Let's begin with the surface the binder covers on our target, catechol 2,3-dioxygenase from Pseudomonadota. Its strands display two tyrosines among polar side chains, and the neighbouring loops offer prolines, lysines, a leucine and acidic residues.

Here is the target: MSAISHITLGTNDIERAGKFYDEVLGLLGFDRLPKPPGKPPAYEKDGMPTIYIYPPEDGRPATWGNGTHIAFIADTRETVKAFHASALRLGGSCAGEPGPRPHYGENYYAAYIRDPDGNKLQAVCYSVTDQAHEPEE

And here is the starting design, an 86-residue minibinder: GLVEEAERYFLLIYDDLEAAEKAFELVRRLRVSSERERAFEEALDELLAYAAQGPTELEFDVFWTAAYRELRAIREAHRRNVRRAQ

Predicted structure:
């Protein structure tokens, strides 16, 4: 069990967030919890904190903390690329193109996005690529 | 079967807290494991105790998720028992 019980991300639109995270977290192996219709979405993966996507309790607009993000481990570089592409298609924005980040490590391959509410997310693959010559793109 | 019906009543807890008793009753009839039955009951008791105090929707969902994990573990154990009996 993780030392972190759960993580909450703020949203201004739970339906839009559900459509976004169903695919984006689904690519990372998370499953949506089977809650009744109209409830804020939540996602889990065995051994990981539950991720809840909620409107703020005080009723004010959801905001995003400057300087924060969540980095998820992706099994393959292809998953990192799919994470980024799906996020852009589903109404998010680019915060860093898929690619190697050699200053962080030899095999470090990452992409960064913002969801439609501005929350920053990253997918990172640490695994050795099957490419023999140069990074993709 | 009994596990699917227990899951259905478990979802109804969002609308009717009395559904928790039905869900637990159905789980006991599966006879999967006393340890897992106790874990599910304990998680349901915490959920119901929270619900009696007042509502933050997130806190309800946190307790609901803990109980759901115990129910899912029971479902998995039940499915293993059914396969072994075949």
């Amino acid at each position: 069990m993780s030392a972190i019980s759960h993580i909450t991300l703020g949203t201004n639109d739970i339906e839009r967030a559900g459509k976004f995270y169903d695919e984006v977290l689904g690519l990372l192996g998370f499953d949506r919890l089977p809650k009744p219709p109209g409830k804020p979405p939540a996602y889990e993966k065995d051994g990981m904190p539950t991720i809840y996507i909620y409107p703020p309790e005080d009723g004010r607009p959801a905001t995003w903390g400057n300087g924060t993000h969540i980095a998820f481990i992706a099994d393959t570089r292809e998953t990192v690329k799919a994470f980024h592409a799906s996020a852009l298609r589903l109404g998010g924005s680019c915060a860093g193109e898929p690619g190697p980040r050699p200053h962080y490590g030899e095999n470090y391959y990452a992409a960064y996005i913002r969801d439609p509410d501005g929350n920053k997310l990253q997918a990172v693959c640490y695994s050795v690529t099957d490419q023999a010559h140069e990074p993709e793109e | 079967g009994l596990v699917e019906e227990a899951e259905r009543y478990f979802l109804l807890i969002y609308d009717d807290l009395e559904a928790a008793e039905k869900a637990f009753e159905l789980v006991r009839r599966l006879r999967v494991s006393s340890e897992r039955e106790r874990a599910f009951e304990e998680a349901l008791d915490e959920l119901l105790a929270y619900a009696a105090q007042g509502p933050t929707e997130l806190e309800f969902d946190v307790f609901w998720t803990a109980a759901y994990r115990e129910l899912r573990a029971i479902r998995e154990a039940h499915r293993r028992n059914v396969r072994r009996a075949q």

The binder lays helix 4 across the strands, while helix 1 meets the target loop around Lys35. At each step we mutate the incumbent, meaning the best design so far. Every structure and effect I describe comes from a computer's prediction of the interface, not from measurement.

## Step 1: Tyr14Gln and Val62Ser

The binder's Tyr14 rests against target Lys35, Pro36 and Lys39, and its Val62 against target His6 and Tyr52. If the binder is given Tyr14Gln and Val62Ser, it is predicted to bind far worse. No reliable complex emerges. Smaller, polar side chains probably give up useful packing, though I can't divide the blame.

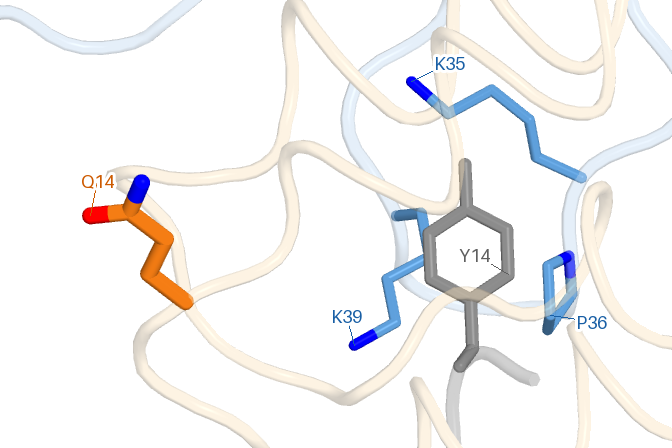
Tyr14Gln laid onto the incumbent's pose, with the old side chain gray, the new one orange, and target Lys35, Pro36 and Lys39 blue. Dashes in these pictures mark polar contacts in a single prediction; a bond that most other predictions lack is treated as absent in the text.

## Step 2: Glu57Ile, Leu58Val, Asp61Phe and Val62Leu

These binder residues together cover target His6, Pro40, Tyr52 and Tyr54, and Asp61 forms a salt bridge with target Lys35. The predicted effect of the four mutations on binding is strongly negative. The binder's placement becomes uncertain, suggesting that hydrophobic side chains alone serve this patch poorly.

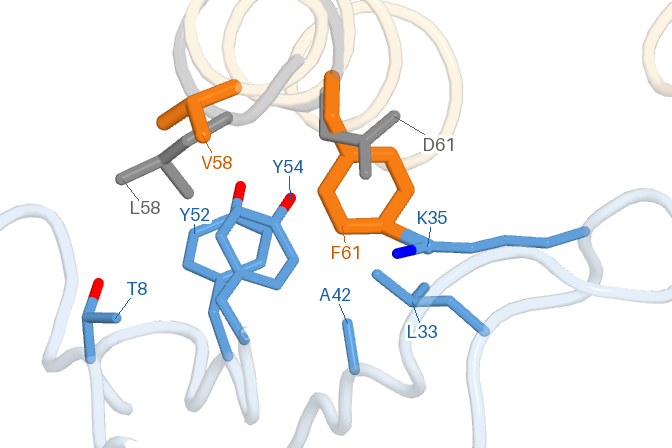
Asp61Phe and Leu58Val, with target Thr8, Leu33, Lys35, Ala42, Tyr52 and Tyr54.

## Step 3: Asp61Asn

Besides pairing with target Lys35, the binder's Asp61 hydrogen-bonds to target Tyr54. The Asp61Asn substitution sharply reduces predicted affinity, leaving no convincing bound arrangement. Asparagine has nearly the same shape but no charge, so I infer that the carboxylate itself matters.

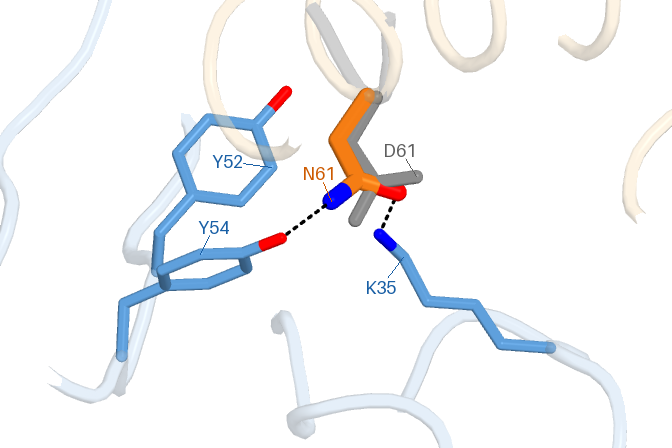
Asp61Asn beside target Lys35, Tyr52 and Tyr54.

## Step 4: Tyr14Leu and Arg69His

Binder Tyr14 lies on the target's Lys35 loop, while Arg69 makes a salt bridge to target Glu44 and a hydrogen bond to target Thr50. Here's my read on this pair: a large loss in predicted affinity. There is no trustworthy complex to inspect. Leucine lacks the broad ring, and histidine is shorter than arginine and mostly uncharged, so either could be responsible.

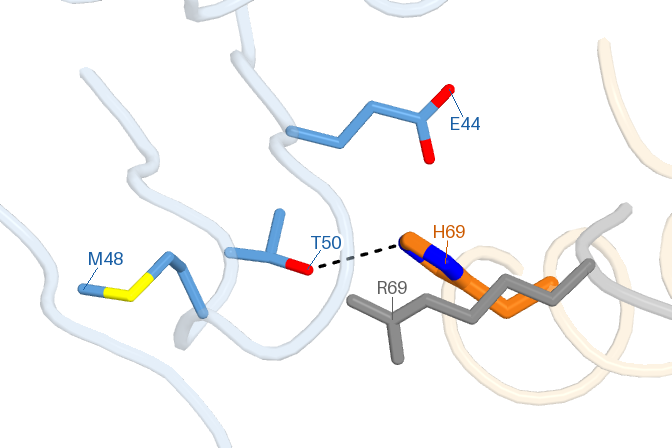
Arg69His near target Glu44, Met48 and Thr50.

## Step 5: Leu11Ile and Trp64Tyr

The binder's Leu11 only grazes target Pro34 and Pro36, and its Trp64 leans on target Lys35. Given Leu11Ile and Trp64Tyr, the binder is predicted to bind better, and we carry both forward.

Ile11 now nestles against target Pro34, Lys35 and Pro36. Tyr64 meets target Leu33 and hydrogen-bonds to the backbone of Pro34. Elsewhere, binder Arg69 adds packing against target Glu44, and binder Arg72 pairs with target Asp46. A closer fit to the loop may explain the gain, through either mutation or both.

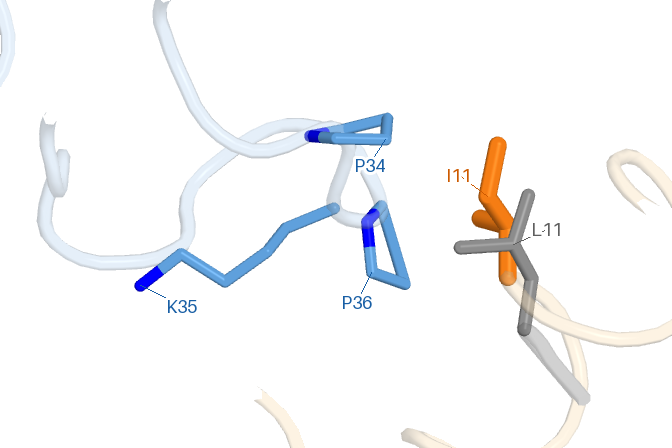
Leu11Ile beside target Pro34, Lys35 and Pro36.

## Step 6: Tyr14Trp

We return to binder Tyr14, still against target Lys35, Pro36 and Lys39. The computed effect of Tyr14Trp on binding is positive, so it joins the incumbent. Tryptophan touches the same residues, while binder Arg69 loses its added packing. Presumably the larger ring covers more of the proline and the lysines' hydrocarbon stems.

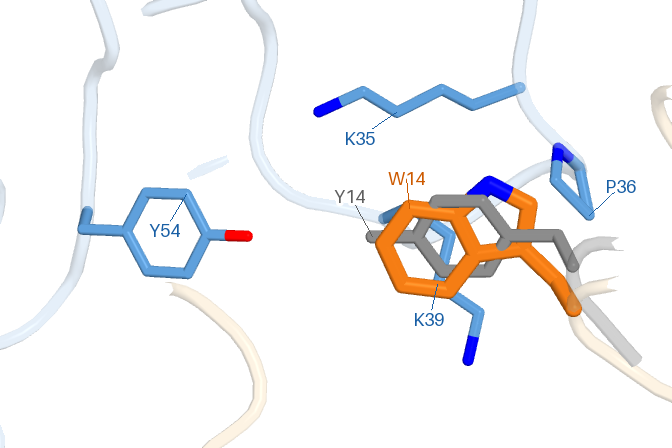
Tyr14Trp with target Lys35, Pro36, Lys39 and Tyr54.

## Step 7: Phe24Arg

Phe24, on the binder's helix 2, has no lasting contact with the target. The Phe24Arg substitution is roughly neutral for predicted affinity, and the incumbent stays. The arginine finds no partner either, probably because it lies away from the interface, although binder Arg69 regains its packing on target Glu44.

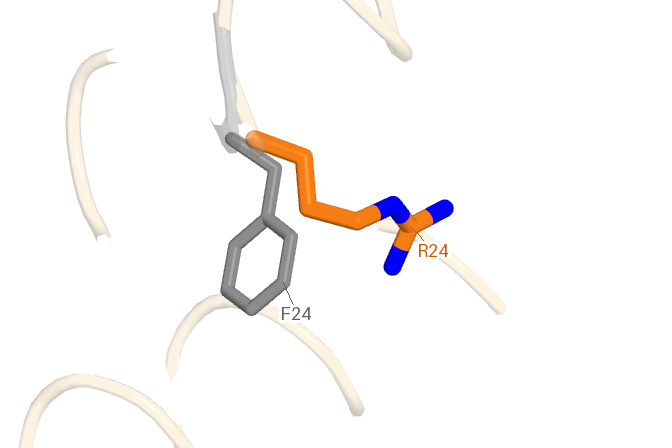
Phe24Arg, with no target residue near enough to draw.

## Step 8: Thr56Ser

Thr56 sits in a binder loop and touches the target's Glu57. My read on Thr56Ser: no real difference in expected affinity, so we keep threonine. Serine lets the contact go, which suggests it contributes little.

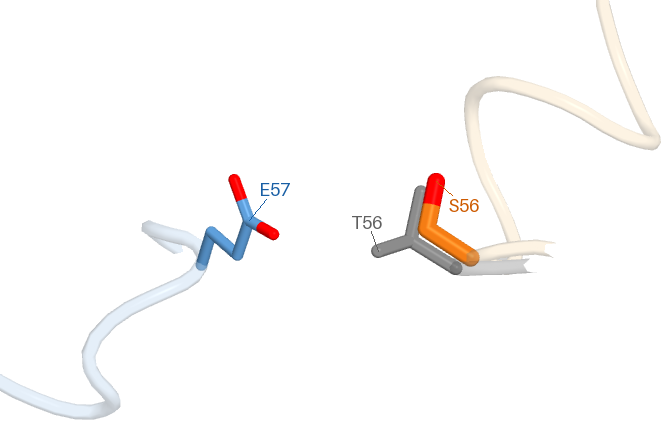
Thr56Ser near the target's Glu57.

## Step 9: Thr56Ser, Leu58Tyr, Val62Ile and Arg72Tyr

Now Thr56Ser comes with mutations at binder Leu58 and Val62, which cover the target's two tyrosines, and Arg72, which pairs with target Glu44. If the binder is given all four, it is predicted to bind worse.

Tyr58 gains hydrogen bonds to target His6 and Thr8, and Ile62 stays on target Tyr52, but Ser56 and Tyr72 hold nothing. The binder's Glu57 trades its contacts with target Tyr54 for a salt bridge to Lys39. Losing those contacts and the arginine's bridge may outweigh the new bonds.

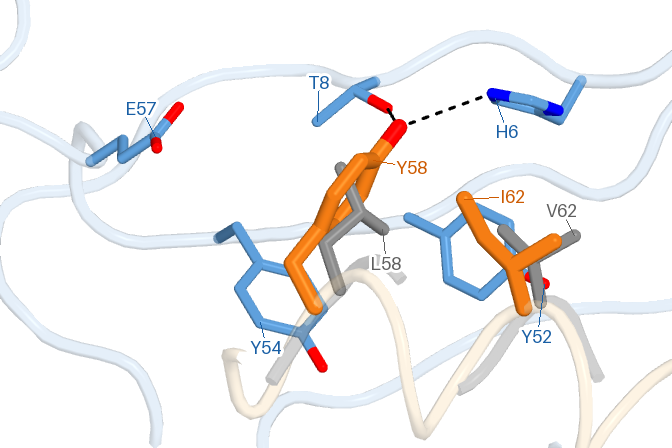
Leu58Tyr and Val62Ile, with target His6, Thr8, Tyr52, Tyr54 and Glu57.

## Step 10: Glu57Lys, Val62Pro, Tyr64Leu and Arg69Ala

In the incumbent, Glu57 contacts target Pro40 and Tyr54, Val62 target Tyr52, Tyr64 the target's Pro34 backbone, and Arg69 target Glu44 and Thr50. The expected effect on binding is strongly negative. No dependable complex forms in the prediction. Plausible causes include the reversed charge, a proline inside helix 4, and the removal of polar bonding groups.

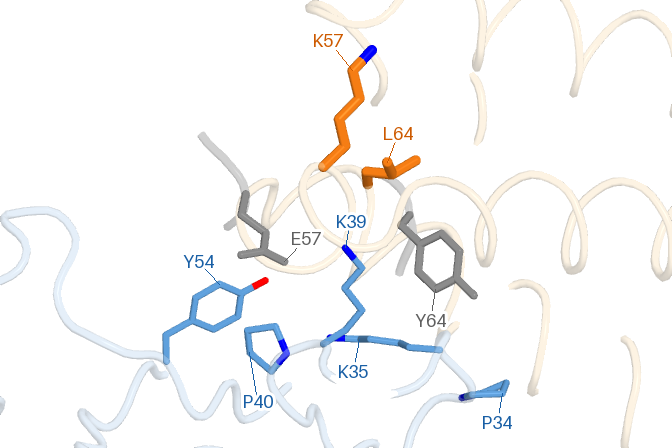
Glu57Lys and Tyr64Leu laid onto the incumbent's pose, with target Pro34, Lys35, Lys39, Pro40 and Tyr54.

## Step 11: Leu58Val, Val62Thr, Tyr64Trp and Arg72His

Binder Leu58 and Val62 sit on the target's tyrosines, Tyr64 bonds to target Pro34, and Arg72 pairs with target Glu44. These substitutions greatly reduce modelled affinity.

Val58 keeps only target Tyr54, and Thr62 just brushes target Tyr52. Trp64 touches the loop without the hydrogen bond, and His72 loses the salt bridge. Binder Glu57 again pairs with target Lys39 and drops its backbone bond to Tyr54. Several losses probably add up.

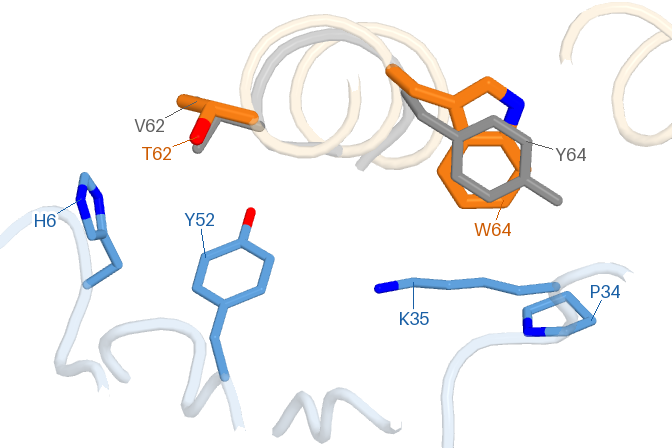
Tyr64Trp and Val62Thr, with target His6, Pro34, Lys35 and Tyr52.

## Step 12: Asp61Tyr

Binder Asp61 lies against both target tyrosines, bonding to Tyr54 and pairing with target Lys35. Here's my read on Asp61Tyr: a large loss in computed affinity. The binder can't be placed with confidence. Bulk may contribute, but the missing negative charge would account for both this result and the one with asparagine.

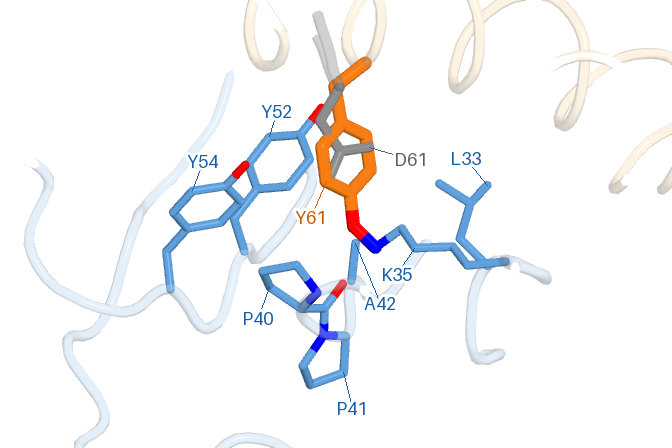
Asp61Tyr among target residues including Leu33, Lys35, Tyr52 and Tyr54.

## Step 13: Leu17Pro, Tyr50Ile, Leu71Phe and Glu76Arg

None of these binder residues consistently touches the target: Leu17 is on helix 2, Tyr50 on helix 3, and the others on helix 4. With these mutations, the binder is predicted to bind better, and all four enter the incumbent.

Only Arg76 reaches the target, making a salt bridge with its Asp46. The binder's unchanged Asp15 also picks up target Lys39. Those charge pairs could explain the gain, but the other mutations may help indirectly.

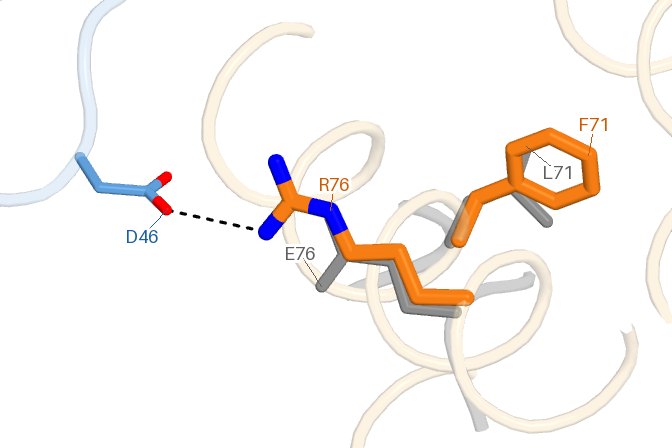
Glu76Arg and Leu71Phe, with target Asp46.

## Step 14: Ile11Leu

Binder Ile11 fits against target Pro34, Lys35 and Pro36. The predicted effect of restoring leucine is negative, so isoleucine stays. Leu11 misses target Pro36, and binder Thr65 loses touch with target Glu44. Since the two side chains are isomers, shape seems to be what counts.

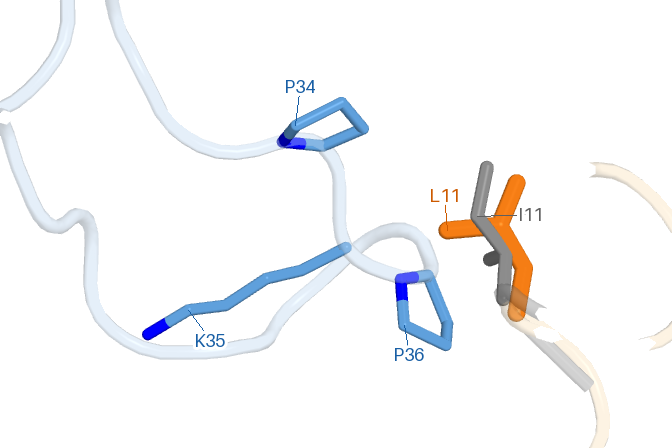
Ile11Leu beside target Pro34, Lys35 and Pro36.

## Step 15: Glu7Asp and Ile11Lys

Binder Glu7 skims target Pro34, one helical turn from Ile11 and its hold on the same loop. The Glu7Asp and Ile11Lys substitutions reduce expected affinity. Asp7 falls out of contact, and Lys11 keeps target Pro34 and Lys35 but misses Pro36. That echoes leucine, though either mutation could contribute.

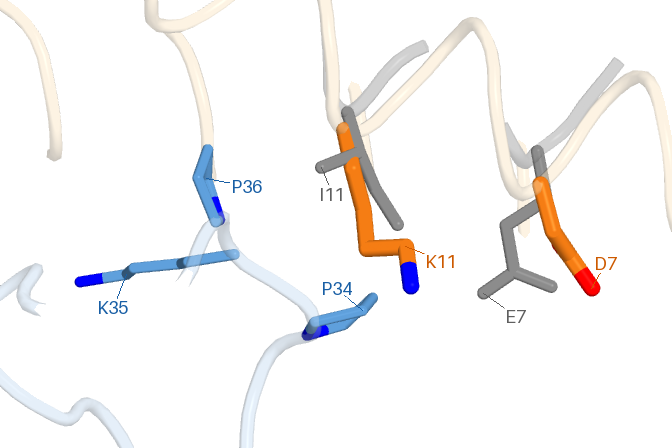
Ile11Lys and Glu7Asp, with target Pro34, Lys35 and Pro36.

## Step 16: Asp15Pro, Thr56Asn, Leu58Val and Asp61Ser

Binder Asp15 and Asp61 pair with target Lys39 and Lys35, respectively. Thr56 hardly reaches target Glu57, and Leu58 covers the target's tyrosines. My read on this set: a large loss in expected affinity. The prediction settles on no clear complex. Removing the charge at 61 is my leading suspect, though proline may also disturb helix 1.

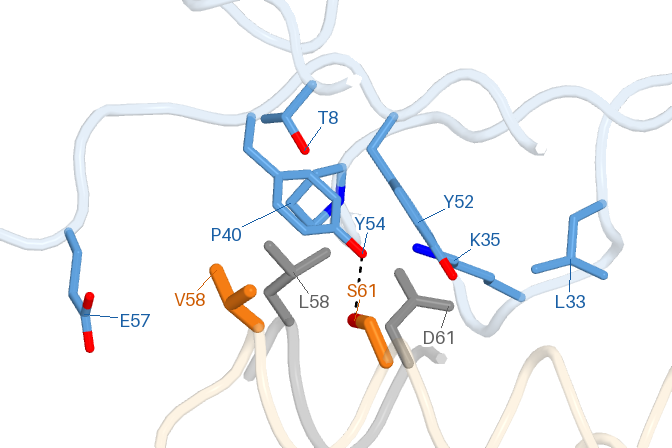
Asp61Ser and Leu58Val among target residues including Lys35, Tyr52 and Tyr54.

## What this target wants

The best design overall comes from step 13 and is predicted to bind far better than the start, with a confidently modelled interface. It carries Leu11Ile, Tyr14Trp, Leu17Pro, Tyr50Ile, Trp64Tyr, Leu71Phe and Glu76Arg.

Here is its sequence: GLVEEAERYFILIWDDPEAAEKAFELVRRLRVSSERERAFEEALDELLAIAAQGPTELEFDVFYTAAYREFRAIRRAHRRNVRRAQ

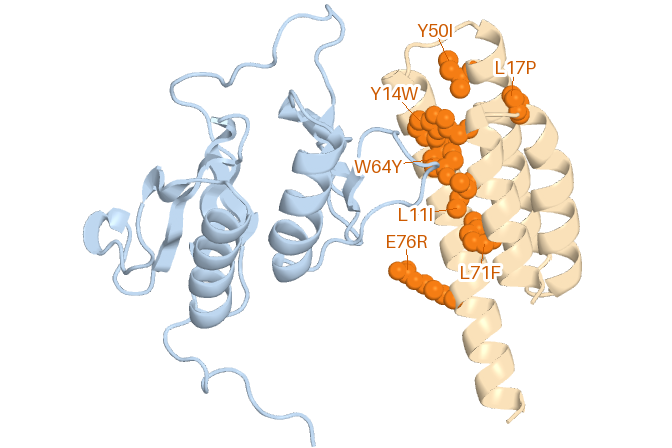
The final complex, with the target pale blue, the binder pale orange, and side chains that differ from the start as orange spheres.

Against the target's proline and lysine loop, the predictions favor isoleucine at binder position 11 and tryptophan at 14, each supported by a single mutation. Tyrosine at 64, bonding to the loop's backbone, and aspartate at 15 also fit, though neither is tested alone.

Along helix 4, they most clearly favor aspartate at 61, facing target Lys35 and Tyr54. Around it, the best design keeps Glu57, Leu58, Val62 and Thr65 on the target's tyrosines, and Tyr68 on target Leu33 and Pro34. Combined mutations point to long, positive arginines at 69, 72 and 76, opposite target Glu44 and Asp46.

Above all, the predictions argue against removing the charge at binder position 61. More tentatively, they discourage shrinking the side chain at 14, replacing those arginines, or putting small polar residues or proline at 62.